# Designing a minibinder for purine nucleoside phosphorylase

The target was purine nucleoside phosphorylase: MQQESDGSTTSSRGSHSGIERDTKTVREPTVTAGMFIEAPELSSHAGVRHAFFTRVGGVSEGIYATLNGGLGSQDVPERVAENRTRMCAQLGLAPDRLVSLYQVHSAAVVTVEAPFPAADRPKADAMVTRVPGLALGIATADCGPILFADPENGVVGAAHAGWKGALTGVIEATVRAMEALGAHRRQIVAVLGPTIGQASYEVGSDFIARFRAEAPGMERFLGPGAREGHAQFDLPGFILARLGEAEIGEAAMLGLCTYADPERFYSYRRTTHRGETDYGRLISAIALTP

The starting binder was: DLDFLEDSEEMKELFKKVAKDMEDDGYSPNESPSEEFKKMVLKHAKKHGLDVEELEKYLSNPENFERIRRLFLKIFDEF

Here is the predicted structure of the unmutated complex.
């Protein structure tokens, strides 16, 4: 079904006046090279729309330049709202159709049946839905964003996986929540988006001790460090192993490092190395097509 | 002392404990506004023997706030 503008869509006020914004009308996408990355494992399905958005193609400035989607950042809120509107336009959705969480590195999962305002973001680290035209957004800047789909049964999910969420079961919890909505585990496709790579993820003795204590038998993800008492943690490998343990139909990763590619990605680790006081957030989003 | 936050390894260890308590209380530096950061620091500082009134006064200076924010970002990066 083609939705062309009728007279009501001409009232859009995308300016940064601060008085009122039209959140109900789908905007035309801004054409910007490099704004997002698609995974063929998901884009091959006509009933699913997704994007791993980069930092390119927005209106933010300075340390947030340019496509900051982080509702919890210290960026100018009107710029974040415009950036998220552009993301929605790319997905063919009105701005109020992109939902986000207050992410706390847990294994908690929310089933989303309708959009909710930014002020009411649940404390959780994954979302699932069977509602068409509702984009599930995961914010990251080094942690692993995972997009899930069962296209045949019309269920999508998205998860935020740091090492602790992956260890404590956010992936398995997401898959179980998708099954509760009618997904079949063996038909689920999952793709891990841009994540801090092992070569960029030095961890110290406190992390190593915690990981050994809490993830016994998983020491293979701690690679040799350059300094005494340090290791290089393979977060993408750890997440991919946890996806394999969930026994879904397909698991893949983009294999892109957030730290190593500052032109495309924000990175928490890089922010701390630069002595900055905040950072932008990448958005990875998935929706069932309306 | 107005410079108490730079003075010792003891003070750095106290802030590491404050940061751990903030994480356990559900604080996320990735998703929290700066005012929530200040609130969480003050909430958990008293338990560790920090003078909350003096810390609040210290944090009301924007340069001091930025220094503490950067310190906590580094601490959370180690978690």
């Amino acid at each position: 079904m083609q939705q062309e503008s009728d007279g009501s869509t001409t009232s859009s006020r995308g300016s940064h006046s601060g008085i009122e914004r039209d959140t109900k009308t789908v905007r035309e996408p801004t054409v910007t090279a490099g704004m997002f990355i698609e995974a063929p494992e998901l884009s091959s399905h006509a009933g699913v729309r997704h994007a791993f958005f980069t930092r390119v193609g927005g209106v933010s400035e300075g340390i947030y330049a340019t496509l900051n989607g982080g509702l919890g950042s210290q960026d100018v809120p009107e710029r974040v709202a415009e950036n998220r509107t552009r993301m929605c336009a790319q997905l063919g959705l009105a701005p109020d159709r992109l939902v986000s969480l207050y992410q706390v590195h847990s294994a908690a999962v929310v089933t989303v049946e309708a959009p909710f305002p930014a002020a009411d973001r649940p404390k959780a680290d994954a979302m699932v839905t069977r509602v068409p035209g509702l984009a599930l957004g995961i914010a990251t800047a080094d942690c692993g964003p995972i997009l899930f789909a069962d296209p045949e049964n019309g269920v999508v999910g998205a998860a935020h996986a740091g090492w602790k969420g992956a260890l404590t079961g956010v992936i398995e919890a997401t898959v179980r929540a998708m099954e509760a909505l009618g997904a079949h585990r063996r038909q689920i496709v999952a793709v891990l988006g841009p994540t801090i790579g092992q070569a960029s993820y030095e961890v110290g003795s406190d992390f190593i001790a915690r990981f050994r204590a809490e993830a016994p038998g998983m020491e293979r993800f701690l690679g040799p460090g350059a300094r005494e008492g340090h290791a290089q943690f393979d977060l993408p490998g750890f997440i991919l192993a946890r996806l394999g343990e969930a026994e879904i139909g397909e698991a893949a990763m983009l294999g892109l490092c957030t730290y190593a590619d500052p032109e495309r990605f924000y990175s928490y680790r890089r922010t701390t190395h630069r002595g900055e006081t905040d950072y932008g957030r990448l958005i990875s989003a998935i929706a069932l097509t309306p | 002392d107005l410079d108490f936050l730079e003075d010792s390894e003891e003070m750095k260890e106290l802030f590491k404990k404050v940061a751990k308590d903030m994480e356990d209380d559900g604080y996320s530096p990735n998703e929290s506004p700066s005012e929530e950061f200040k609130k969480m620091v003050l909430k958990h500082a008293k338990k560790h023997g920090l003078d909350v009134e003096e810390l609040e006064k210290y944090l009301s200076n924007p340069e001091n706030f930025e220094r503490i924010r950067r310190l906590f970002l580094k601490i959370f990066d180690e978690f």

Every structure and outcome here was computed, and none was confirmed by experiment.

## Helices 4 and 2 of the binder

Following the binder replacement D77W, predicted binding was reduced relative to the template (the best design so far). D77, in helix 4, had made a salt bridge with target R269 and a hydrogen bond with target T272. Tryptophan reached target D142, C143 and Y201 but lost both polar links, and binder R70 and L73 came off target T277. The extra bulk apparently could not replace a well-placed carboxylate.

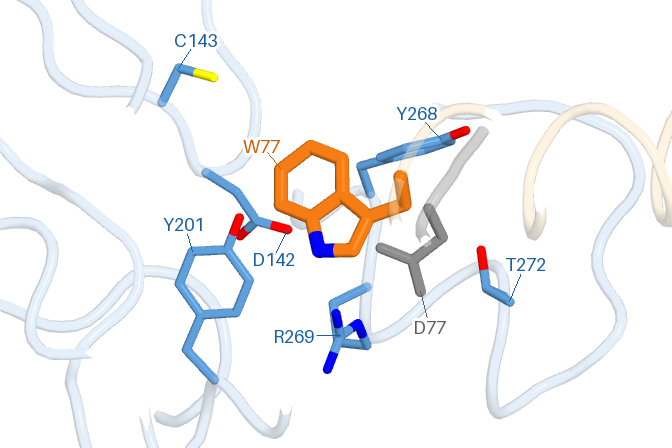
D77W near target Y201, Y268, R269 and T272, with the old side chain gray, the new one orange and target residues blue. These views use one predicted model apiece and draw its polar contacts as dashes; the description keeps to bonds found in a majority of the models.

Once E36L was made in helix 2, the binder was predicted to grip more loosely than the template. The glutamate had hydrogen-bonded to target Y102, which a leucine side chain cannot do. L36 only grazed target Y268, and the whole pose changed, so the lost bond need not have been the cause.

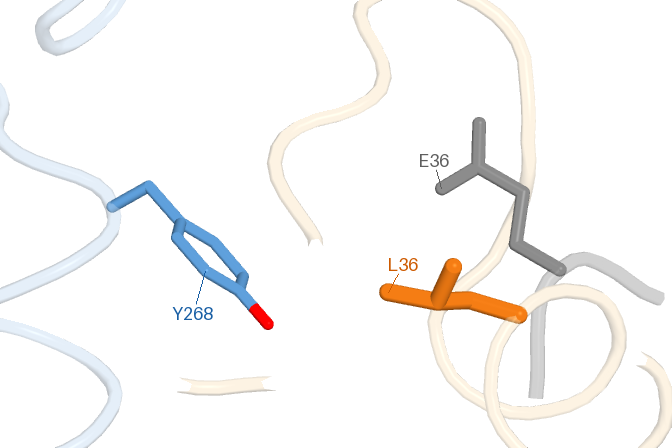
E36L near target Y268, with the two designs superimposed.

The E78R mutant was predicted to underperform the template. E78, in helix 4, had only brushed target F207, and arginine found no lasting partner. The charge reversal may have mattered, but the contacts did not explain the result.

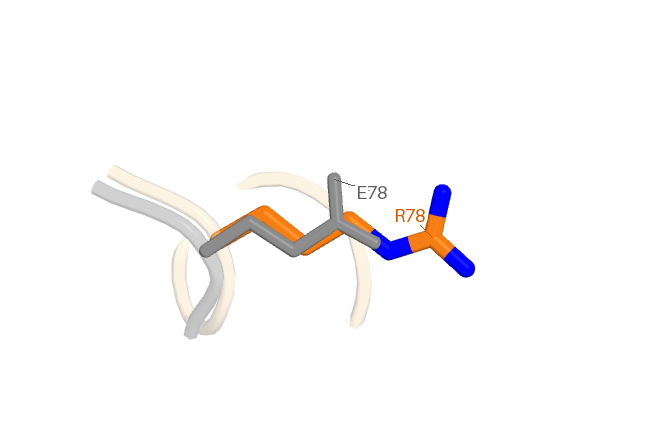
E78R, with no target residue close enough to draw.

After R70T, modelled binding was essentially unaltered, and the template was kept. The long arginine in helix 4 had lain against target G275, E276 and T277, whereas threonine reached only G275. Binder E23 gained a salt bridge with target R210, which may have offset the loss.

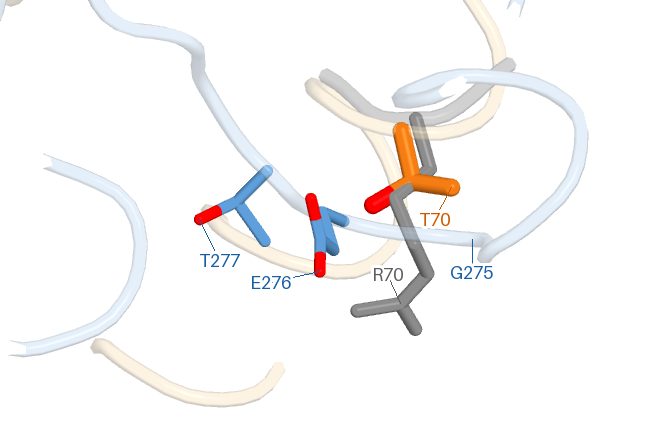
R70T beside target G275, E276 and T277.

With F76K, the predicted grip was far looser than the template's, and the binder could not be placed with confidence. F76 had made only glancing contact with target Y268. Its ring may have supported helix 4 within the binder, a job poorly suited to charged lysine.

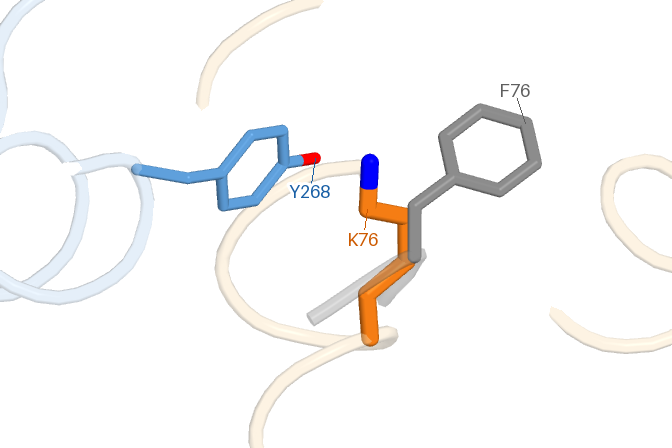
F76K near target Y268, with the two designs superimposed.

## The loop leading into helix 2

The N30D mutant was predicted to outperform the template and took its place. In this binder loop, N30 had hydrogen-bonded to target Y279 through its side chain, and to Y279 and target R281 through its backbone. Aspartate kept these bonds and added one to target H105. Being nearly the same shape but charged, it probably offered a better acceptor without disturbing the loop. The bond between binder E36 and target Y102 disappeared, suggesting that it was dispensable.

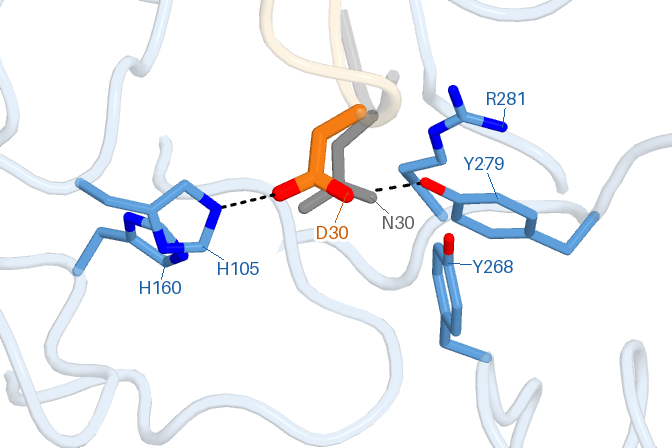
N30D among target H105, Y279 and R281.

Following E31D, predicted binding was greatly reduced. Like glutamate, the shorter aspartate rested against target Y102 and Q103 and formed a salt bridge with target R121, and it also bonded to the Q103 backbone. However, binder R69 now lay near target R281, another positive charge. Keeping the bridge with less reach may have pulled the binder into a poorer position.

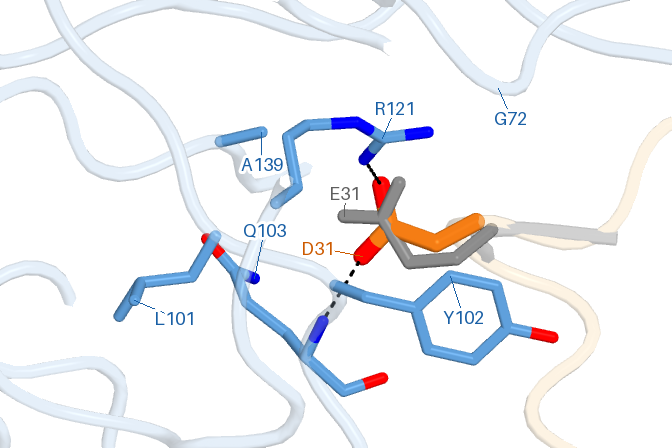
E31D beside target Y102, Q103 and R121.

Once G26K and P29M were made together, the binder was predicted to hold on far more loosely. G26 had skimmed target V104, while lysine made no stable contact. P29 had sat against target Y268 with a backbone bond to target Y279; in a different pose, methionine met target Q103 and T140 and made backbone bonds to Q103 and target R281. Glycine permits unusual backbone angles and proline restricts them, so either replacement could have reshaped the loop.

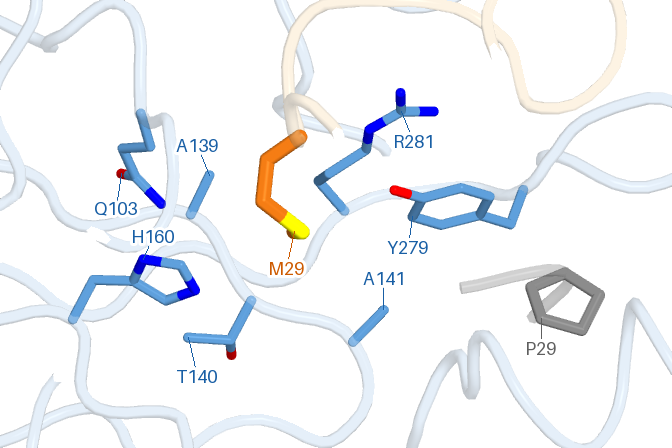
P29M near target Q103, T140, Y279 and R281, with the two designs superimposed.

The Y27F mutant roughly matched the template in predicted binding and was not kept. Neither ring made sustained contact with the target, so the hydroxyl at this loop position seemed to contribute little.

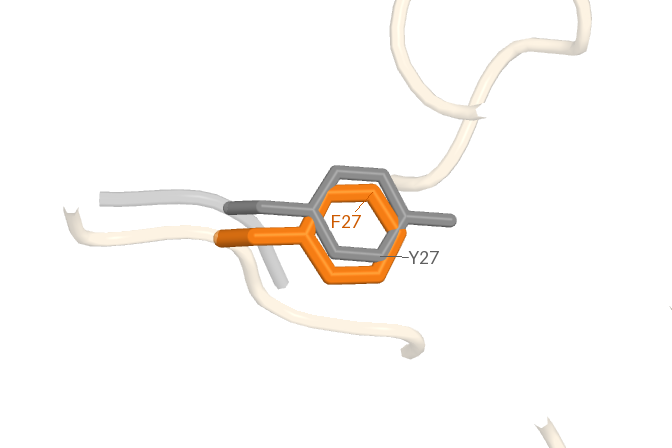
Y27F, with no target residue close enough to draw.

Following D1S and S34N together, predicted binding was enhanced, and this mutant became the template. Binder position 1 had no stable target contact before or after. At position 34, in helix 2, both residues lay against target Q74, but the hydrogen bond to it passed from the serine side chain to the asparagine's backbone. The amide may have fitted better, or removing the terminal acid may have helped; neither replacement was tried alone.

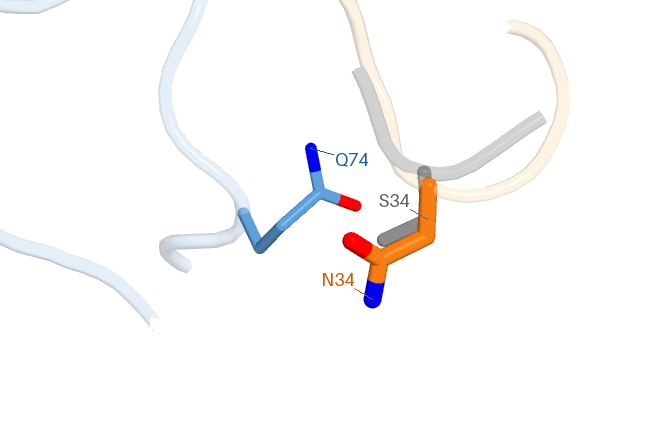
S34N beside target Q74.

## Helix 4 against target Y268

With L73P and F76A combined, the predicted grip was far looser, and no reliable pose emerged. L73 had rested on target Y268 and T277 and made a backbone hydrogen bond to Y268, which F76 touched lightly. Proline tends to break helices, and alanine removed a large hydrophobic ring. Either could have disrupted helix 4.

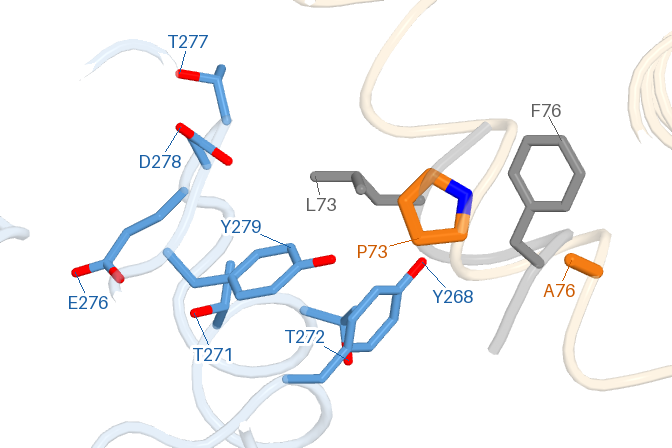
L73P and F76A near target Y268 and T277, with the two designs superimposed.

D77W, made on the current template, was predicted to underperform it by a wide margin. Tryptophan lay against target H105, C143 and Y268, giving up the aspartate's salt bridge with target R269 and its contact with target T272. Binder R69, R70 and L73 all lost their packing against target T277, suggesting again that the large ring displaced the helix.

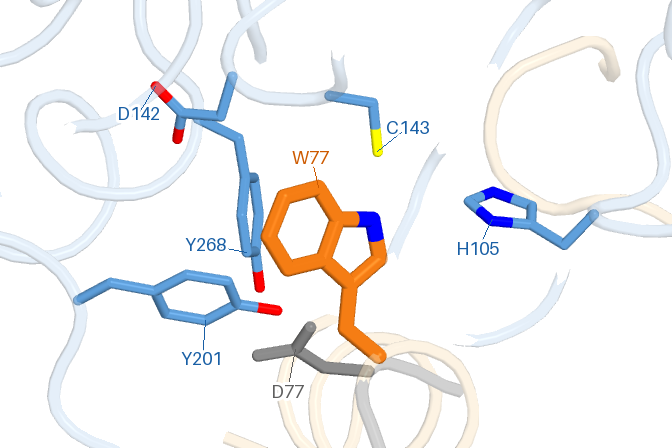
D77W near target H105, C143 and Y268, with the two designs superimposed.

## The loop beside target Y102

Following S32A, predicted binding was enhanced, and this mutant became the template. The serine had hydrogen-bonded to target Y102, whereas alanine made only faint contact with target G72, Q74 and Y102. The contacts alone did not explain the gain. A hydroxyl must shed water to bond at an interface, and this one may not have repaid that cost.

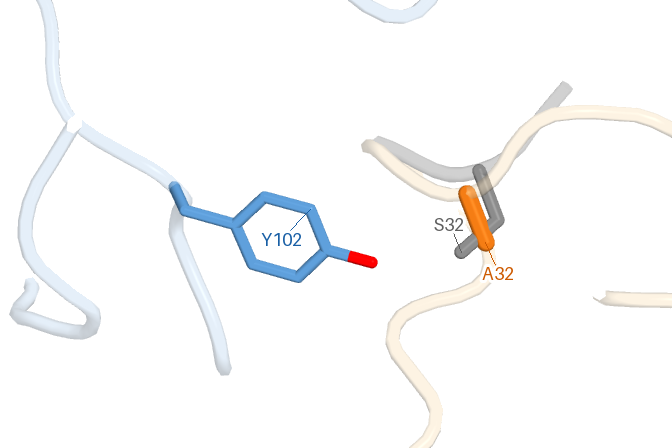
S32A beside target Y102.

Once Y27F was made on this template, the binder was predicted to grip about as tightly as before, and the replacement was dropped. Again, neither aromatic residue engaged the target steadily.

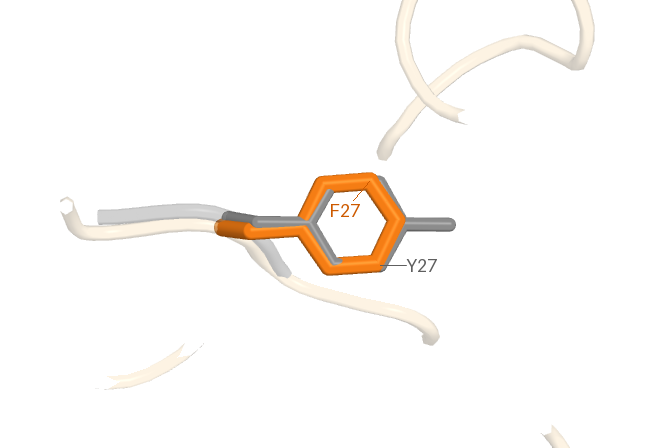
Y27F, with no target residue near enough to be shown.

The mutant combining E31D and D77W was predicted to fall far short of the template. D31 kept the salt bridge with target R121 and the bond to the target Q103 backbone, but no longer packed against Q103. W77 reached target I196 and Y201 while forfeiting the polar links to target R269 and T272. Binder N34 gained a hydrogen bond to target Q74. Each replacement had lowered predicted binding alone, so both probably contributed.

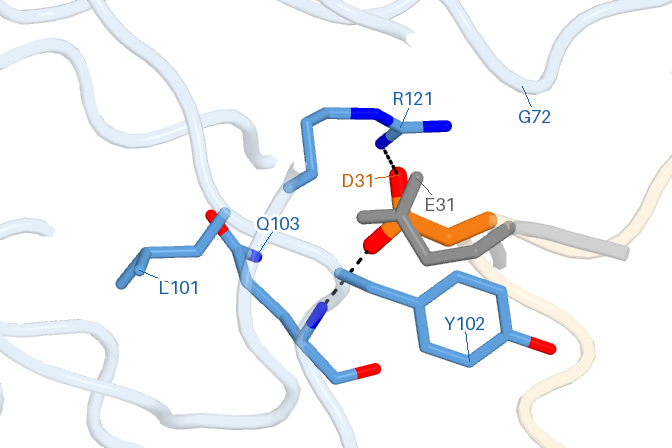
E31D beside target Y102, Q103 and R121.

## What the target wants from a binder

The best design carried D1S, N30D, S32A and S34N. It had a confidently modelled interface and was predicted to bind far better than the starting binder.

Its sequence was: SLDFLEDSEEMKELFKKVAKDMEDDGYSPDEAPNEEFKKMVLKHAKKHGLDVEELEKYLSNPENFERIRRLFLKIFDEF

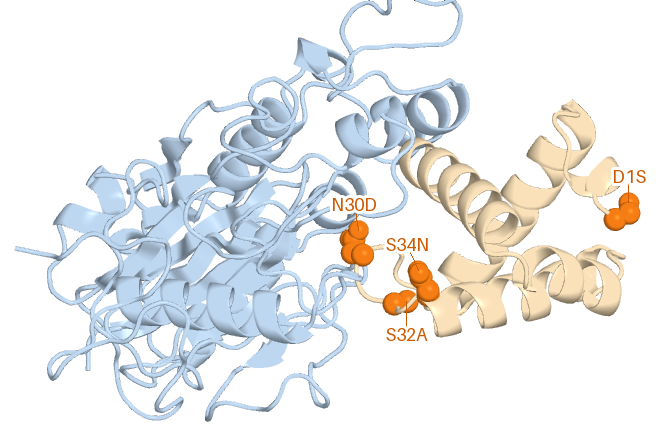
The final complex, with the target pale blue, the binder pale orange and the side chains that differ from the start as orange spheres.

The binder's loop and helix 4 carried most of the interface. In the loop, the predictions favored aspartate at 30, bonding to target H105 and Y279, and the longer glutamate at 31, reaching target R121. They preferred alanine to serine at 32, and supported asparagine at 34 only as tested alongside D1S.

In helix 4, they favored a small acid at 77, facing target R269 and T272, and keeping the hydrophobic L73 and F76 near target Y268. Binder E66, R69 and R70 lay along target T277, although position 70 tolerated threonine. Helix 1 added salt bridges, untested by replacement, from binder K16 to target D206 and from binder E23 to target K164.

The predictions argued against tryptophan at 77, aspartate at 31, lysine at 76, leucine at 36 and arginine at 78, as well as the pairs G26K with P29M and L73P with F76A. Overall, they favored small adjustments that preserved the loop's shape and the seating of helix 4.